# Reading a minibinder's interface with a phosphatase–NAD+ kinase fusion protein

The target, a DSP-PTPase phosphatase fused to NAD+ kinase domain-containing protein from Alphaproteobacteria (possibly just one domain of it): MSAAAVVIAVALLLPGKSAGEAPFADALGSLVEHYDRRTPAIASSGEIRENAYGRLAELGFESILDLRVPEEGAEKEKLDVEARGMRYFNIPMGYAIPSEEEIAQFKRIVEDAENLPLLFHGVFANRAGSMWALYRARGGIPVEQAYEEGRTAGLKGRRATAVREALGLE

The starting binder, 84 residues long: MKKEDLKTEKDKYDMMFGIAKGIMKNIKGEDGDPDKEVEVTEEEMLKIVSEDPLPDEEKEEIAKFMLEFFKEHKEEIQKIIQSF

Computed backbone of the complex, before any changes:
Amino acid sequence: MSAAAVVIAVALLLPGKSAGEAPFADALGSLVEHYDRRTPAIASSGEIRENAYGRLAELGFESILDLRVPEEGAEKEKLDVEARGMRYFNIPMGYAIPSEEEIAQFKRIVEDAENLPLLFHGVFANRAGSMWALYRARGGIPVEQAYEEGRTAGLKGRRATAVREALGLE
Amino acid sequence: MKKEDLKTEKDKYDMMFGIAKGIMKNIKGEDGDPDKEVEVTEEEMLKIVSEDPLPDEEKEEIAKFMLEFFKEHKEEIQKIIQSF
């Protein structure tokens, strides 16, 4: 085994992360609000603190998917994300639950293996929870389970009611 | 801080977002219901301002301005809270 192969193997075993997977919440502390994994490769959250982007890159995130509108800082986040070698995507979501077009865009992004591991986020994880619930249901997950996953991710209030209605739940 | 310091629509919108975010963090809490209307006192607004590294006297002046701004734009700020 050459010295180059040994160096590569050591670099791939960096602390706090399995290769190709999103970190567990312990690795991020308070840097990312309401953070947890949805799958081994996809995580959801609320707000990312300004000083978190370096740590996210160190932990091996390939992509950040921002669900916020421009007024919430999407342009600045794009710069911070790309400066650290990650990909940036934006699906600006407003007040309502995501449209079918927004869900389809989300699906295309998170199912492209080159974008993984990926963190998608809003401010208080509510938009993130609504997107996740609807994405999962459209992918064939039983609607009660999809809803519960959305709630765990941060879905709440009127948006949660709207998601229940969209899923045919009471 | 004074009314004329908010000269553009972007400046006004940034203030609304800042207040909305502060209400969720400091008054309702992260688990608070974004759809429940909230009444904000000067003391509660001071909690929001106190996250900034400013002298206490300036914080009181800013809190009074922000409370008046909140009252003037309450419906818009509530819609922003609901969008979170």
């Amino acid at each position: 085994m050459s010295a180059a192969a040994v160096v590569i193997a050591v670099a791939l075993l960096l602390p706090g992360k399995s290769a190709g997977e999103a970190p567990f919440a312990d690795a991020l502390g308070s840097l990312v609000e309401h953070y947890d994994r949805r799958t081994p490769a996809i995580a959801s959250s609320g707000e990312i603190r300004e000083n978190a982007y370096g740590r996210l890159a160190e932990l091996g995130f390939e992509s950040i998917l921002d669900l916020r509108v421009p007024e919430e800082g999407a342009e600045k986040e794009k710069l911070d994300v790309e400066a650290r070698g990650m990909r940036y995507f934006n699906i600006p979501m407003g007040y309502a639950i995501p449209s079918e077009e927004e869900i389809a865009q989300f699906k295309r992004i998170v199912e492209d293996a080159e974008n993984l591991p990926l963190l998608f986020h809003g401010v208080f994880a509510n938009r993130a929870g609504s997107m996740w619930a609807l994405y999962r249901a459209r992918g064939g997950i039983p609607v009660e389970q999809a809803y519960e996953e959305g709630r765990t991710a941060g879905l709440k209030g009127r948006r949660a009611t709207a998601v229940r209605e969209a899923l045919g739940l009471e | 801080m004074k009314k004329e310091d908010l000269k553009t629509e972007k400046d006004k919108y940034d203030m609304m977002f800042g207040i909305a975010k502060g209400i969720m963090k400091n008054i309702k809490g992260e688990d608070g219901d974004p759809d429940k209307e909230v009444e904000v006192t000067e003391e509660e607004m001071l909690k929001i301002v106190s996250e900034d590294p400013l002298p206490d006297e300036e914080k009181e002046e800013i809190a009074k301005f922000m409370l008046e701004f909140f009252k003037e734009h309450k419906e818009e700020i509530q819609k922003i809270i609901q969008s979170f």

The binder's first helix lies against target Glu47, Glu71, Glu72 and Phe124. The loop after it reaches target His34, Lys156 and Arg158, while the third helix and tail meet target Tyr95, Val123, Phe124, Arg127 and Arg159.

All structures and binding effects here are computed rather than measured, and may be mistaken. Every edit is made to the binder, and each variant is compared with the working design, the best so far.

## 1. p.Ser83Met

What does p.Ser83Met do to predicted affinity? It raises it. In the third helix, serine touches target Tyr95, with backbone hydrogen bonds to Arg127 and Arg159. Methionine keeps the Tyr95 and Arg159 contacts and also reaches target Val69, Glu72 and Gly94. Its long, flexible side chain probably fills space that serine leaves empty. Met83 joins the working design.

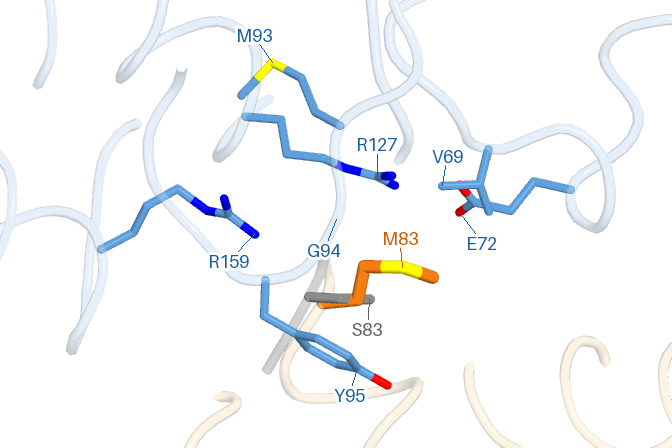
p.Ser83Met near target Val69, Glu72, Gly94 and Tyr95, with the old side chain gray, the new one orange and target residues blue. In every panel, a dashed line is a polar contact in that particular model; only those that persist from model to model count as bonds in the text.

## 2. p.Asp35Glu

Is modelled binding diminished in the p.Asp35Glu variant? No, it is about the same. Both acids form a salt bridge from the loop to target Arg158. Glutamate loses a hydrogen bond to that arginine's backbone, while binder Phe84 gains a backbone bond to target Asn126. Either length seems to serve, and Asp35 stays.

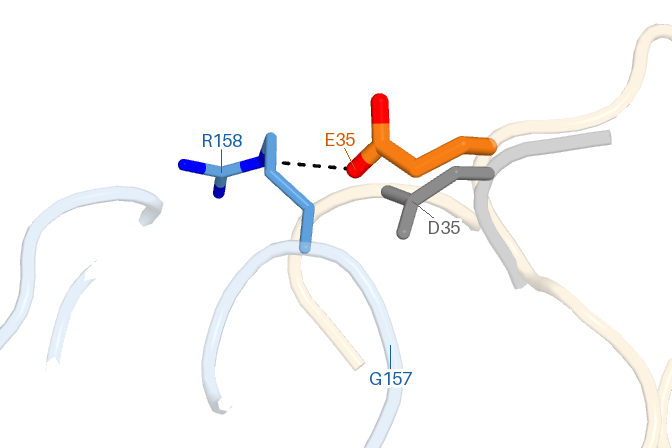
p.Asp35Glu beside target Gly157 and Arg158.

## 3. p.Ile80Leu

Is the p.Ile80Leu variant predicted to be a stronger binder? No, it binds about as well. Both third-helix side chains only graze target Tyr95, so rearranging their branches probably matters little. Ile80 stays.

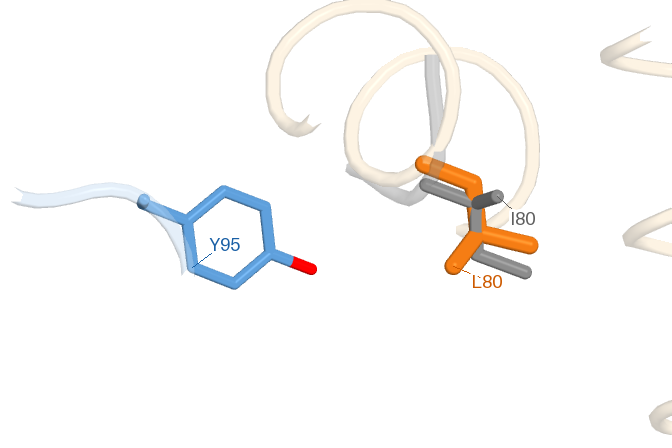
p.Ile80Leu near target Tyr95.

## 4. p.Phe17His

With p.Phe17His, is computed binding tightened or loosened? Tightened, by the look of it. Phenylalanine in the first helix rests against target Glu71 and Glu72. Histidine gives up Glu71 but hydrogen-bonds to Glu72, and a polar ring plausibly suits this acidic patch better. His17 is carried forward.

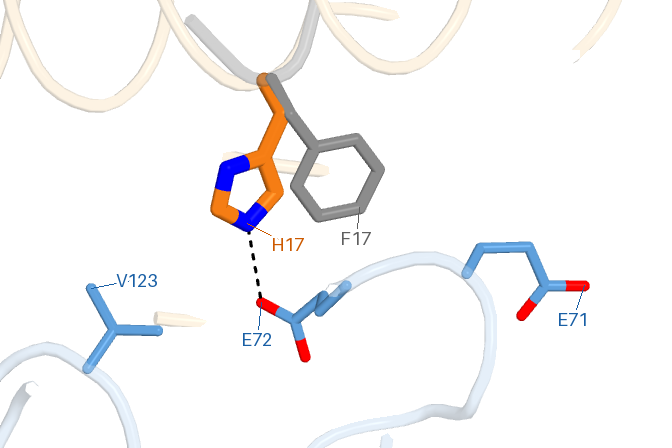
p.Phe17His beside target Glu71, Glu72 and Val123.

## 5. p.Glu30Arg + p.Lys79His + p.Gln82Leu + p.Phe84Ile

Would p.Glu30Arg + p.Lys79His + p.Gln82Leu + p.Phe84Ile leave the binder holding the target any differently? Yes, it is predicted to hold more strongly.

In the loop, Arg30 settles against target His34, which glutamate only brushes in the working design. In the third helix, His79 touches and hydrogen-bonds to target Tyr95, where lysine has no lasting contact. Leu82 turns glutamine's glancing contacts into packing against target Arg158 and a backbone bond to Arg159. At the tail, Ile84 keeps target Val123 and trades phenylalanine's Phe124 packing and Arg159 bond for a backbone-to-backbone bond with Phe124. No single edit can take the credit, and all four are kept.

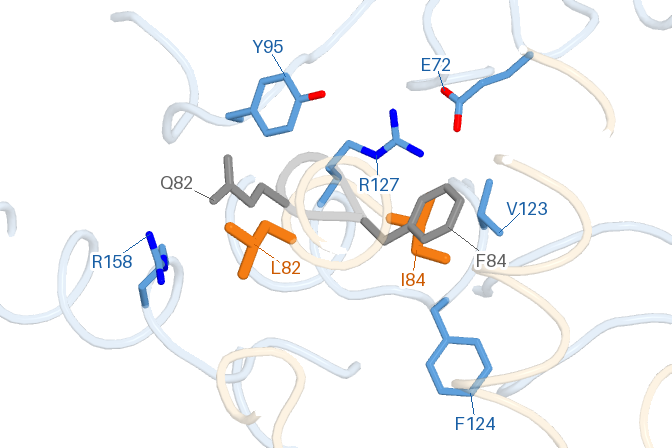
p.Gln82Leu and p.Phe84Ile among target Tyr95, Val123, Phe124 and Arg158.

## 6. p.Asp14Ala + p.Pro34Met + p.Leu82Thr + p.Ile84Tyr

Is it true that p.Asp14Ala + p.Pro34Met + p.Leu82Thr + p.Ile84Tyr would leave binding unaffected? No, predicted binding drops sharply, and no reliable complex emerges. Beforehand, binder Asp14 skims target Glu71, Pro34 meets Lys156 and Gly157, Leu82 meets Arg158, and Ile84 meets Val123 and Phe124. We cannot tell which change does the damage, and none is kept.

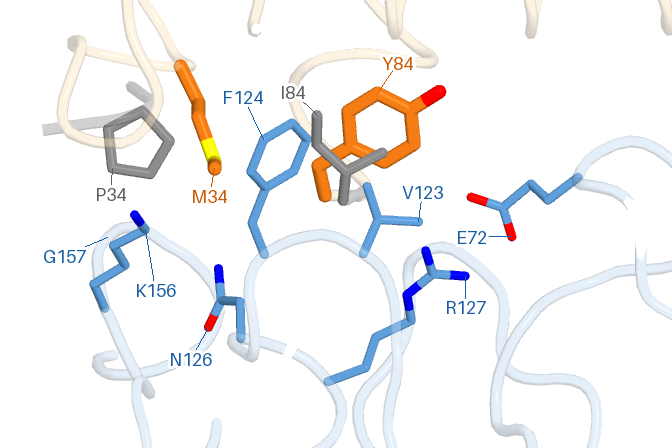
p.Pro34Met and p.Ile84Tyr with target Val123, Phe124, Lys156 and Gly157.

## 7. p.Met24Trp

A basic question: what does p.Met24Trp do to expected affinity? It reduces it. Methionine in the first helix lies against target Phe124. Tryptophan keeps that contact and adds target Lys156, but its rigid bulk may fit less comfortably. Met24 remains.

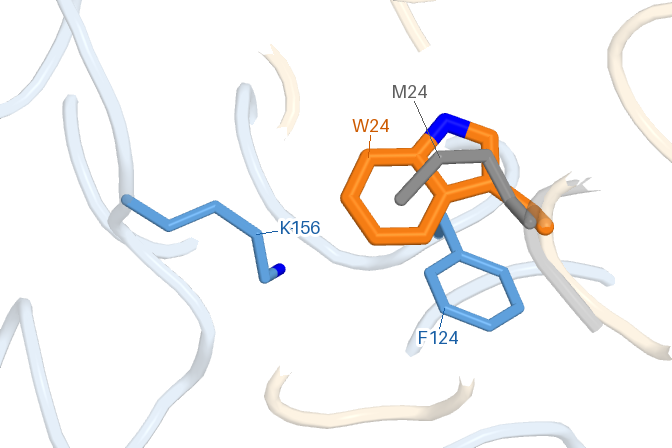
p.Met24Trp beside target Phe124 and Lys156.

## 8. p.Pro34Ser

Is predicted binding diminished by p.Pro34Ser? Yes, it is. Proline sits against target Lys156 and Gly157, whereas serine finds no steady partner. Contacts shift elsewhere too, with binder Lys25 losing a salt bridge to target Glu33. Proline's ring may both supply packing and brace the loop, and it is retained.

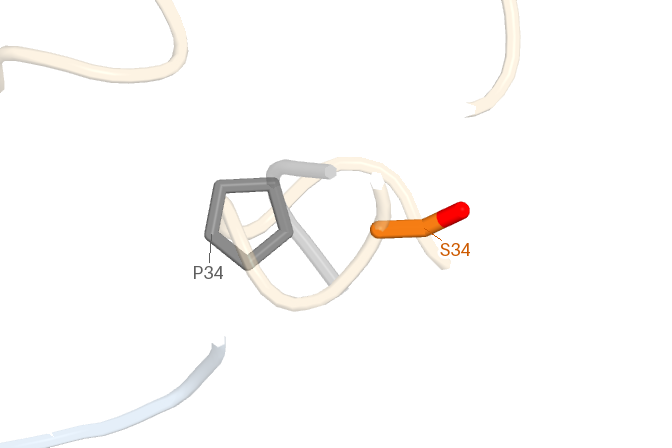
p.Pro34Ser, with the old binder laid onto the new pose and no target residue near enough to draw.

## 9. p.Leu82Phe

Is the p.Leu82Phe variant a stronger binder in the model? No, it is comparable. Both hydrophobic side chains lean on target Arg158. The backbone bond to target Arg159 goes, as do a few contacts elsewhere, without evident cost. Leu82 stays.

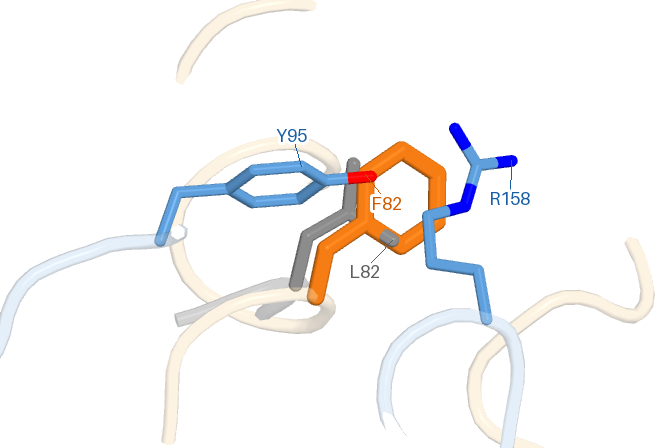
p.Leu82Phe near target Tyr95 and Arg158.

## 10. p.Lys25Val

Does p.Lys25Val tighten or loosen predicted binding? It appears to loosen it. Valine exchanges this first-helix lysine's salt bridge with target Glu33 for contact with target Phe124. Losing the charge pair may contribute, although several other contacts also rearrange. Lys25 is retained.

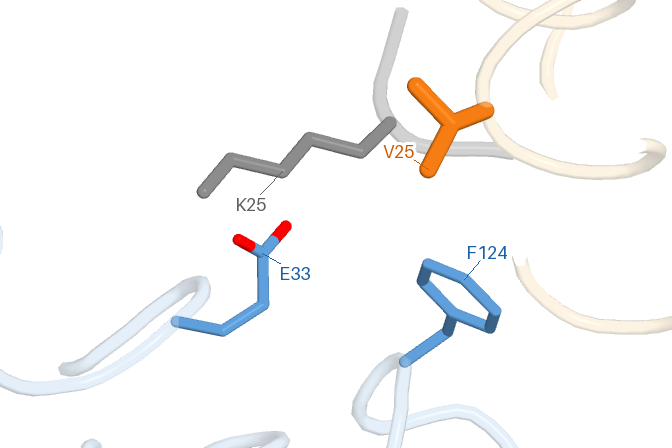
p.Lys25Val with target Glu33 and Phe124.

## 11. p.Met83Tyr

Would p.Met83Tyr make the binder bind any differently? Yes, far more weakly by prediction, with no trustworthy placement on the target. Methionine nestles among target Val69, Glu72, Gly94 and Tyr95. A space that welcomes a slender chain may be unable to take a broad, stiff ring. Met83 stays.

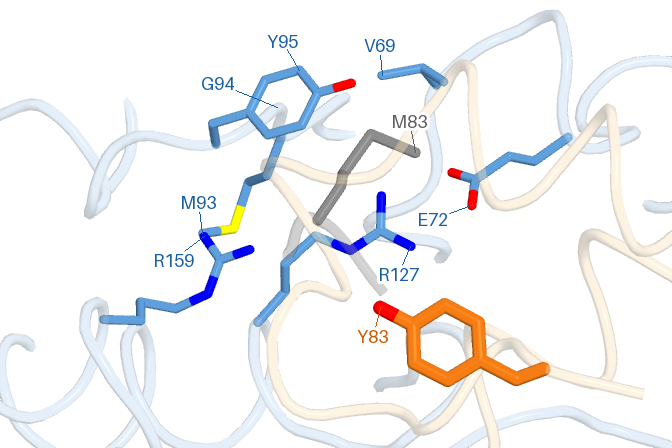
p.Met83Tyr laid onto the earlier design's pose, among target Val69, Glu72, Gly94 and Tyr95.

## 12. p.Asp33Glu

Is it true that p.Asp33Glu leaves binding untouched? No, computed binding falls. The binder's loop aspartate only grazes target Gly157, and glutamate merely adds a brush with Arg158, which explains little. The cost may be indirect, since binder Lys25, His79 and Leu82 each lose a polar bond to the target. Asp33 remains.

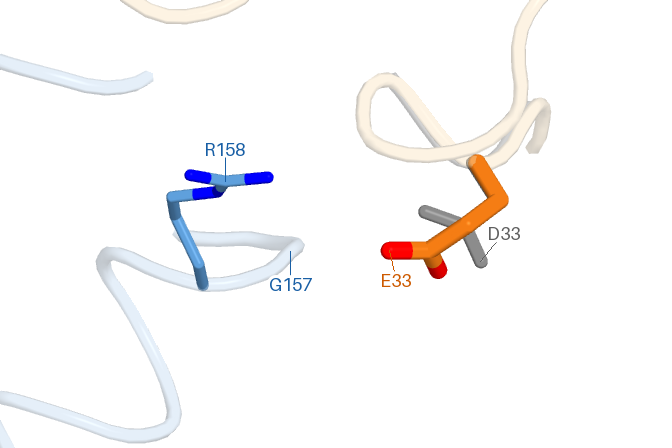
p.Asp33Glu near target Gly157 and Arg158.

## 13. p.Met24Ala

What does p.Met24Ala do to modelled affinity? It reduces it greatly. Alanine still touches target Phe124, but offers much less surface, and binder Lys21, Lys25 and Arg30 all lose contacts. With tryptophan also faring poorly, the position seems to need an intermediate size. Met24 stays.

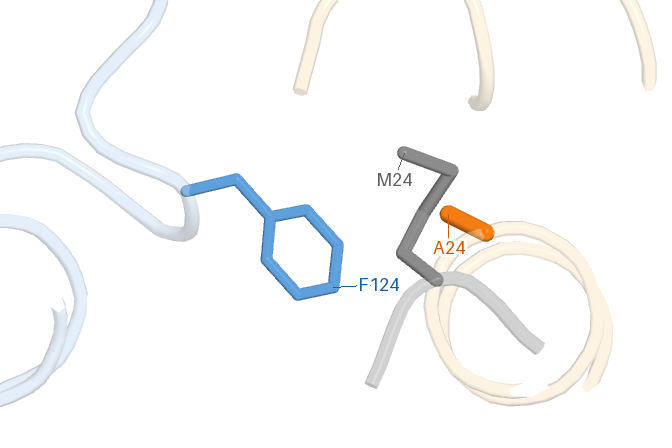
p.Met24Ala beside target Phe124.

## 14. p.His17Lys

Is predicted binding diminished in the p.His17Lys variant? Yes, severely, and the model finds no convincing bound arrangement. Histidine hydrogen-bonds to target Glu72 and rests against Val123. A positive charge looks attractive beside glutamates, yet both rings tried here do better, suggesting that shape matters. His17 is retained.

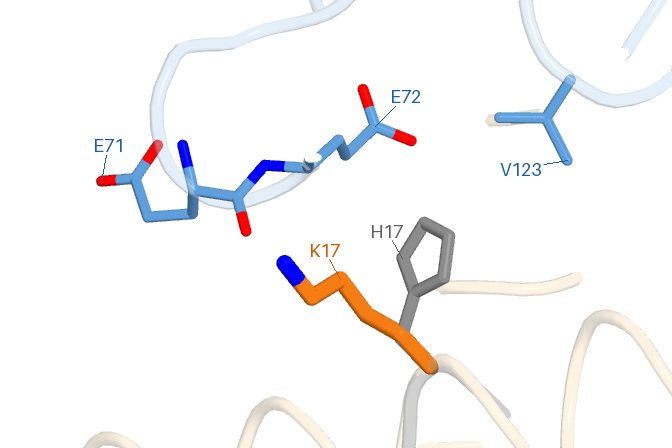
p.His17Lys laid onto the earlier design's pose, near target Glu71, Glu72 and Val123.

## 15. p.Lys21Phe

Is the p.Lys21Phe variant expected to be a stronger binder? Yes, stronger. Lysine in the first helix touches target Val123 and forms a salt bridge with Glu47. Phenylalanine sacrifices the bridge but touches both residues, plus target Glu33 and Phe124. Binder Ile84 now packs against Phe124 too, so a fuller hydrophobic cluster probably outweighs the charge pair. Phe21 joins the working design.

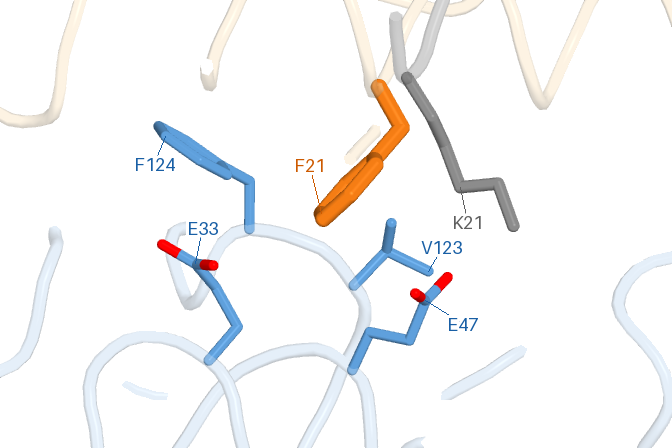
p.Lys21Phe among target Glu33, Glu47, Val123 and Phe124.

## 16. p.Tyr13Phe

With p.Tyr13Phe, is modelled binding tightened or loosened? Seemingly neither. Either first-helix ring lies against target Glu71, and phenylalanine also touches Glu72. The hydroxyl appears dispensable, but removing it brings no clear benefit, so Tyr13 stays.

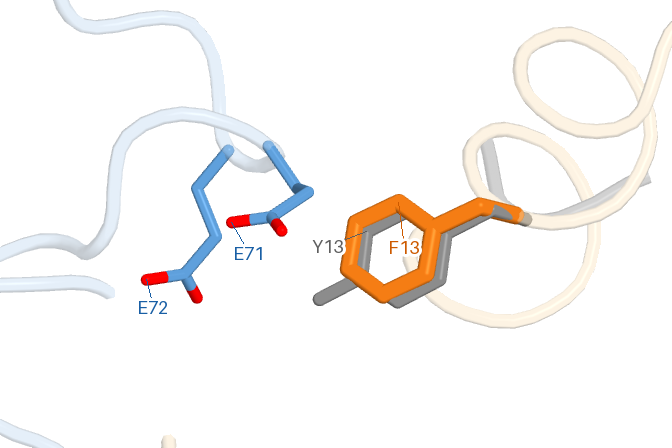
p.Tyr13Phe beside target Glu71 and Glu72.

## 17. p.Lys25Tyr

Would p.Lys25Tyr change how the binder holds the target? Yes, the predicted hold is weaker. Lysine pairs with target Glu33, despite the like charge of target Arg49 nearby. Tyrosine touches Glu33 and Phe124 but, like valine, cannot form a salt bridge. Binder Phe21 also loses its Glu33 contact. Charge seems more useful than packing here, and Lys25 remains.

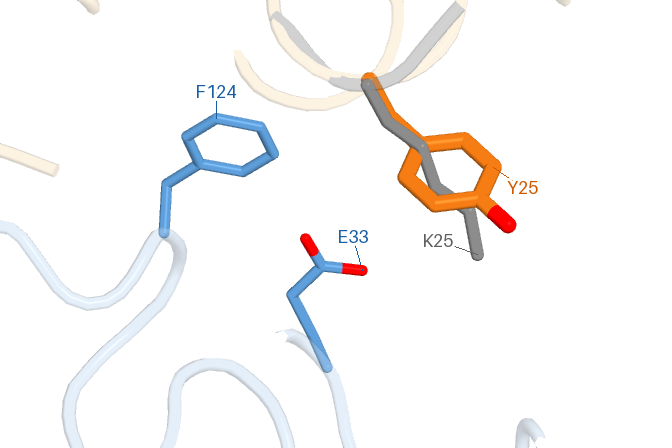
p.Lys25Tyr with target Glu33 and Phe124.

## 18. p.Arg30Tyr

Is it true that p.Arg30Tyr leaves binding unaffected? No, predicted binding drops steeply, leaving no dependable pose. Arginine lies against target His34, but that contact alone hardly explains so large a loss. The loop may need a flexible, polar residue here. Arg30 stays.

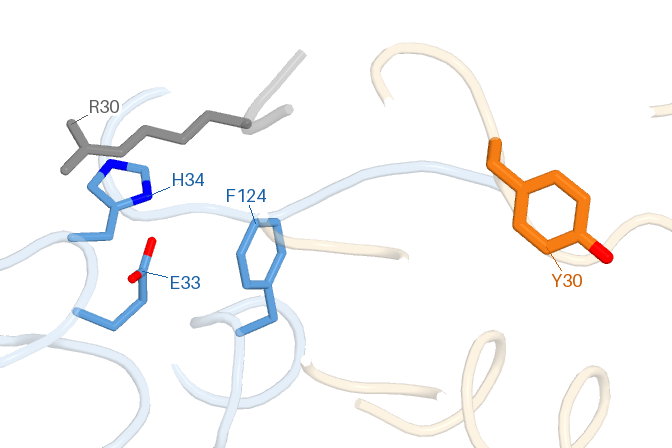
p.Arg30Tyr laid onto the earlier design's pose, near target Glu33, His34 and Phe124.

## What this target wants

The best design overall is variant 15: MKKEDLKTEKDKYDMMHGIAFGIMKNIKGRDGDPDKEVEVTEEEMLKIVSEDPLPDEEKEEIAKFMLEFFKEHKEEIQHIILMI

It carries p.Phe17His + p.Lys21Phe + p.Glu30Arg + p.Lys79His + p.Gln82Leu + p.Ser83Met + p.Phe84Ile. Its interface is modelled confidently, and its predicted binding is far better than the starting design's.

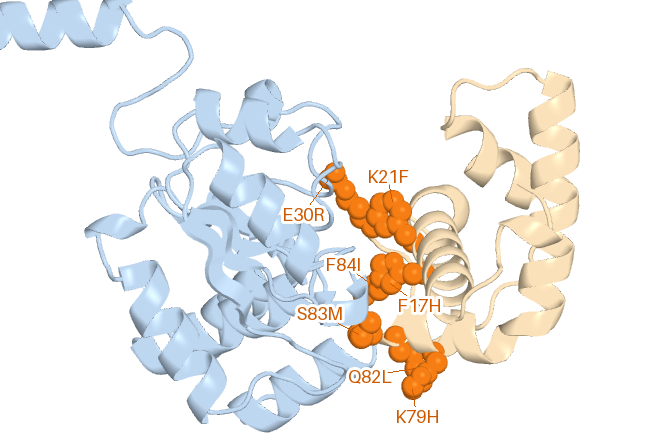
The whole final complex, with the target pale blue, the binder pale orange and side chains that differ from the start as orange spheres.

The predictions favor well-fitted hydrophobic side chains: binder Met83 between target Val69 and Tyr95, and binder Phe21 and Met24 against target Phe124. They favor a hydrogen-bonding ring at binder position 17 facing target Glu72, a positive charge at 25 facing target Glu33, and proline at 34 against target Lys156 and Gly157.

Binder Arg30, His79, Leu82 and Ile84 help as a group, meeting target His34, Tyr95, Arg158 and Val123 respectively. Either acid serves at binder position 35 beside target Arg158, and positions 13, 80 and 82 tolerate the modest swaps tried.

The predictions argue most strongly against tyrosine at binder positions 30 or 83, lysine at 17 and alanine at 24. They also disfavor tryptophan at 24, valine or tyrosine at 25, glutamate at 33 and serine at 34.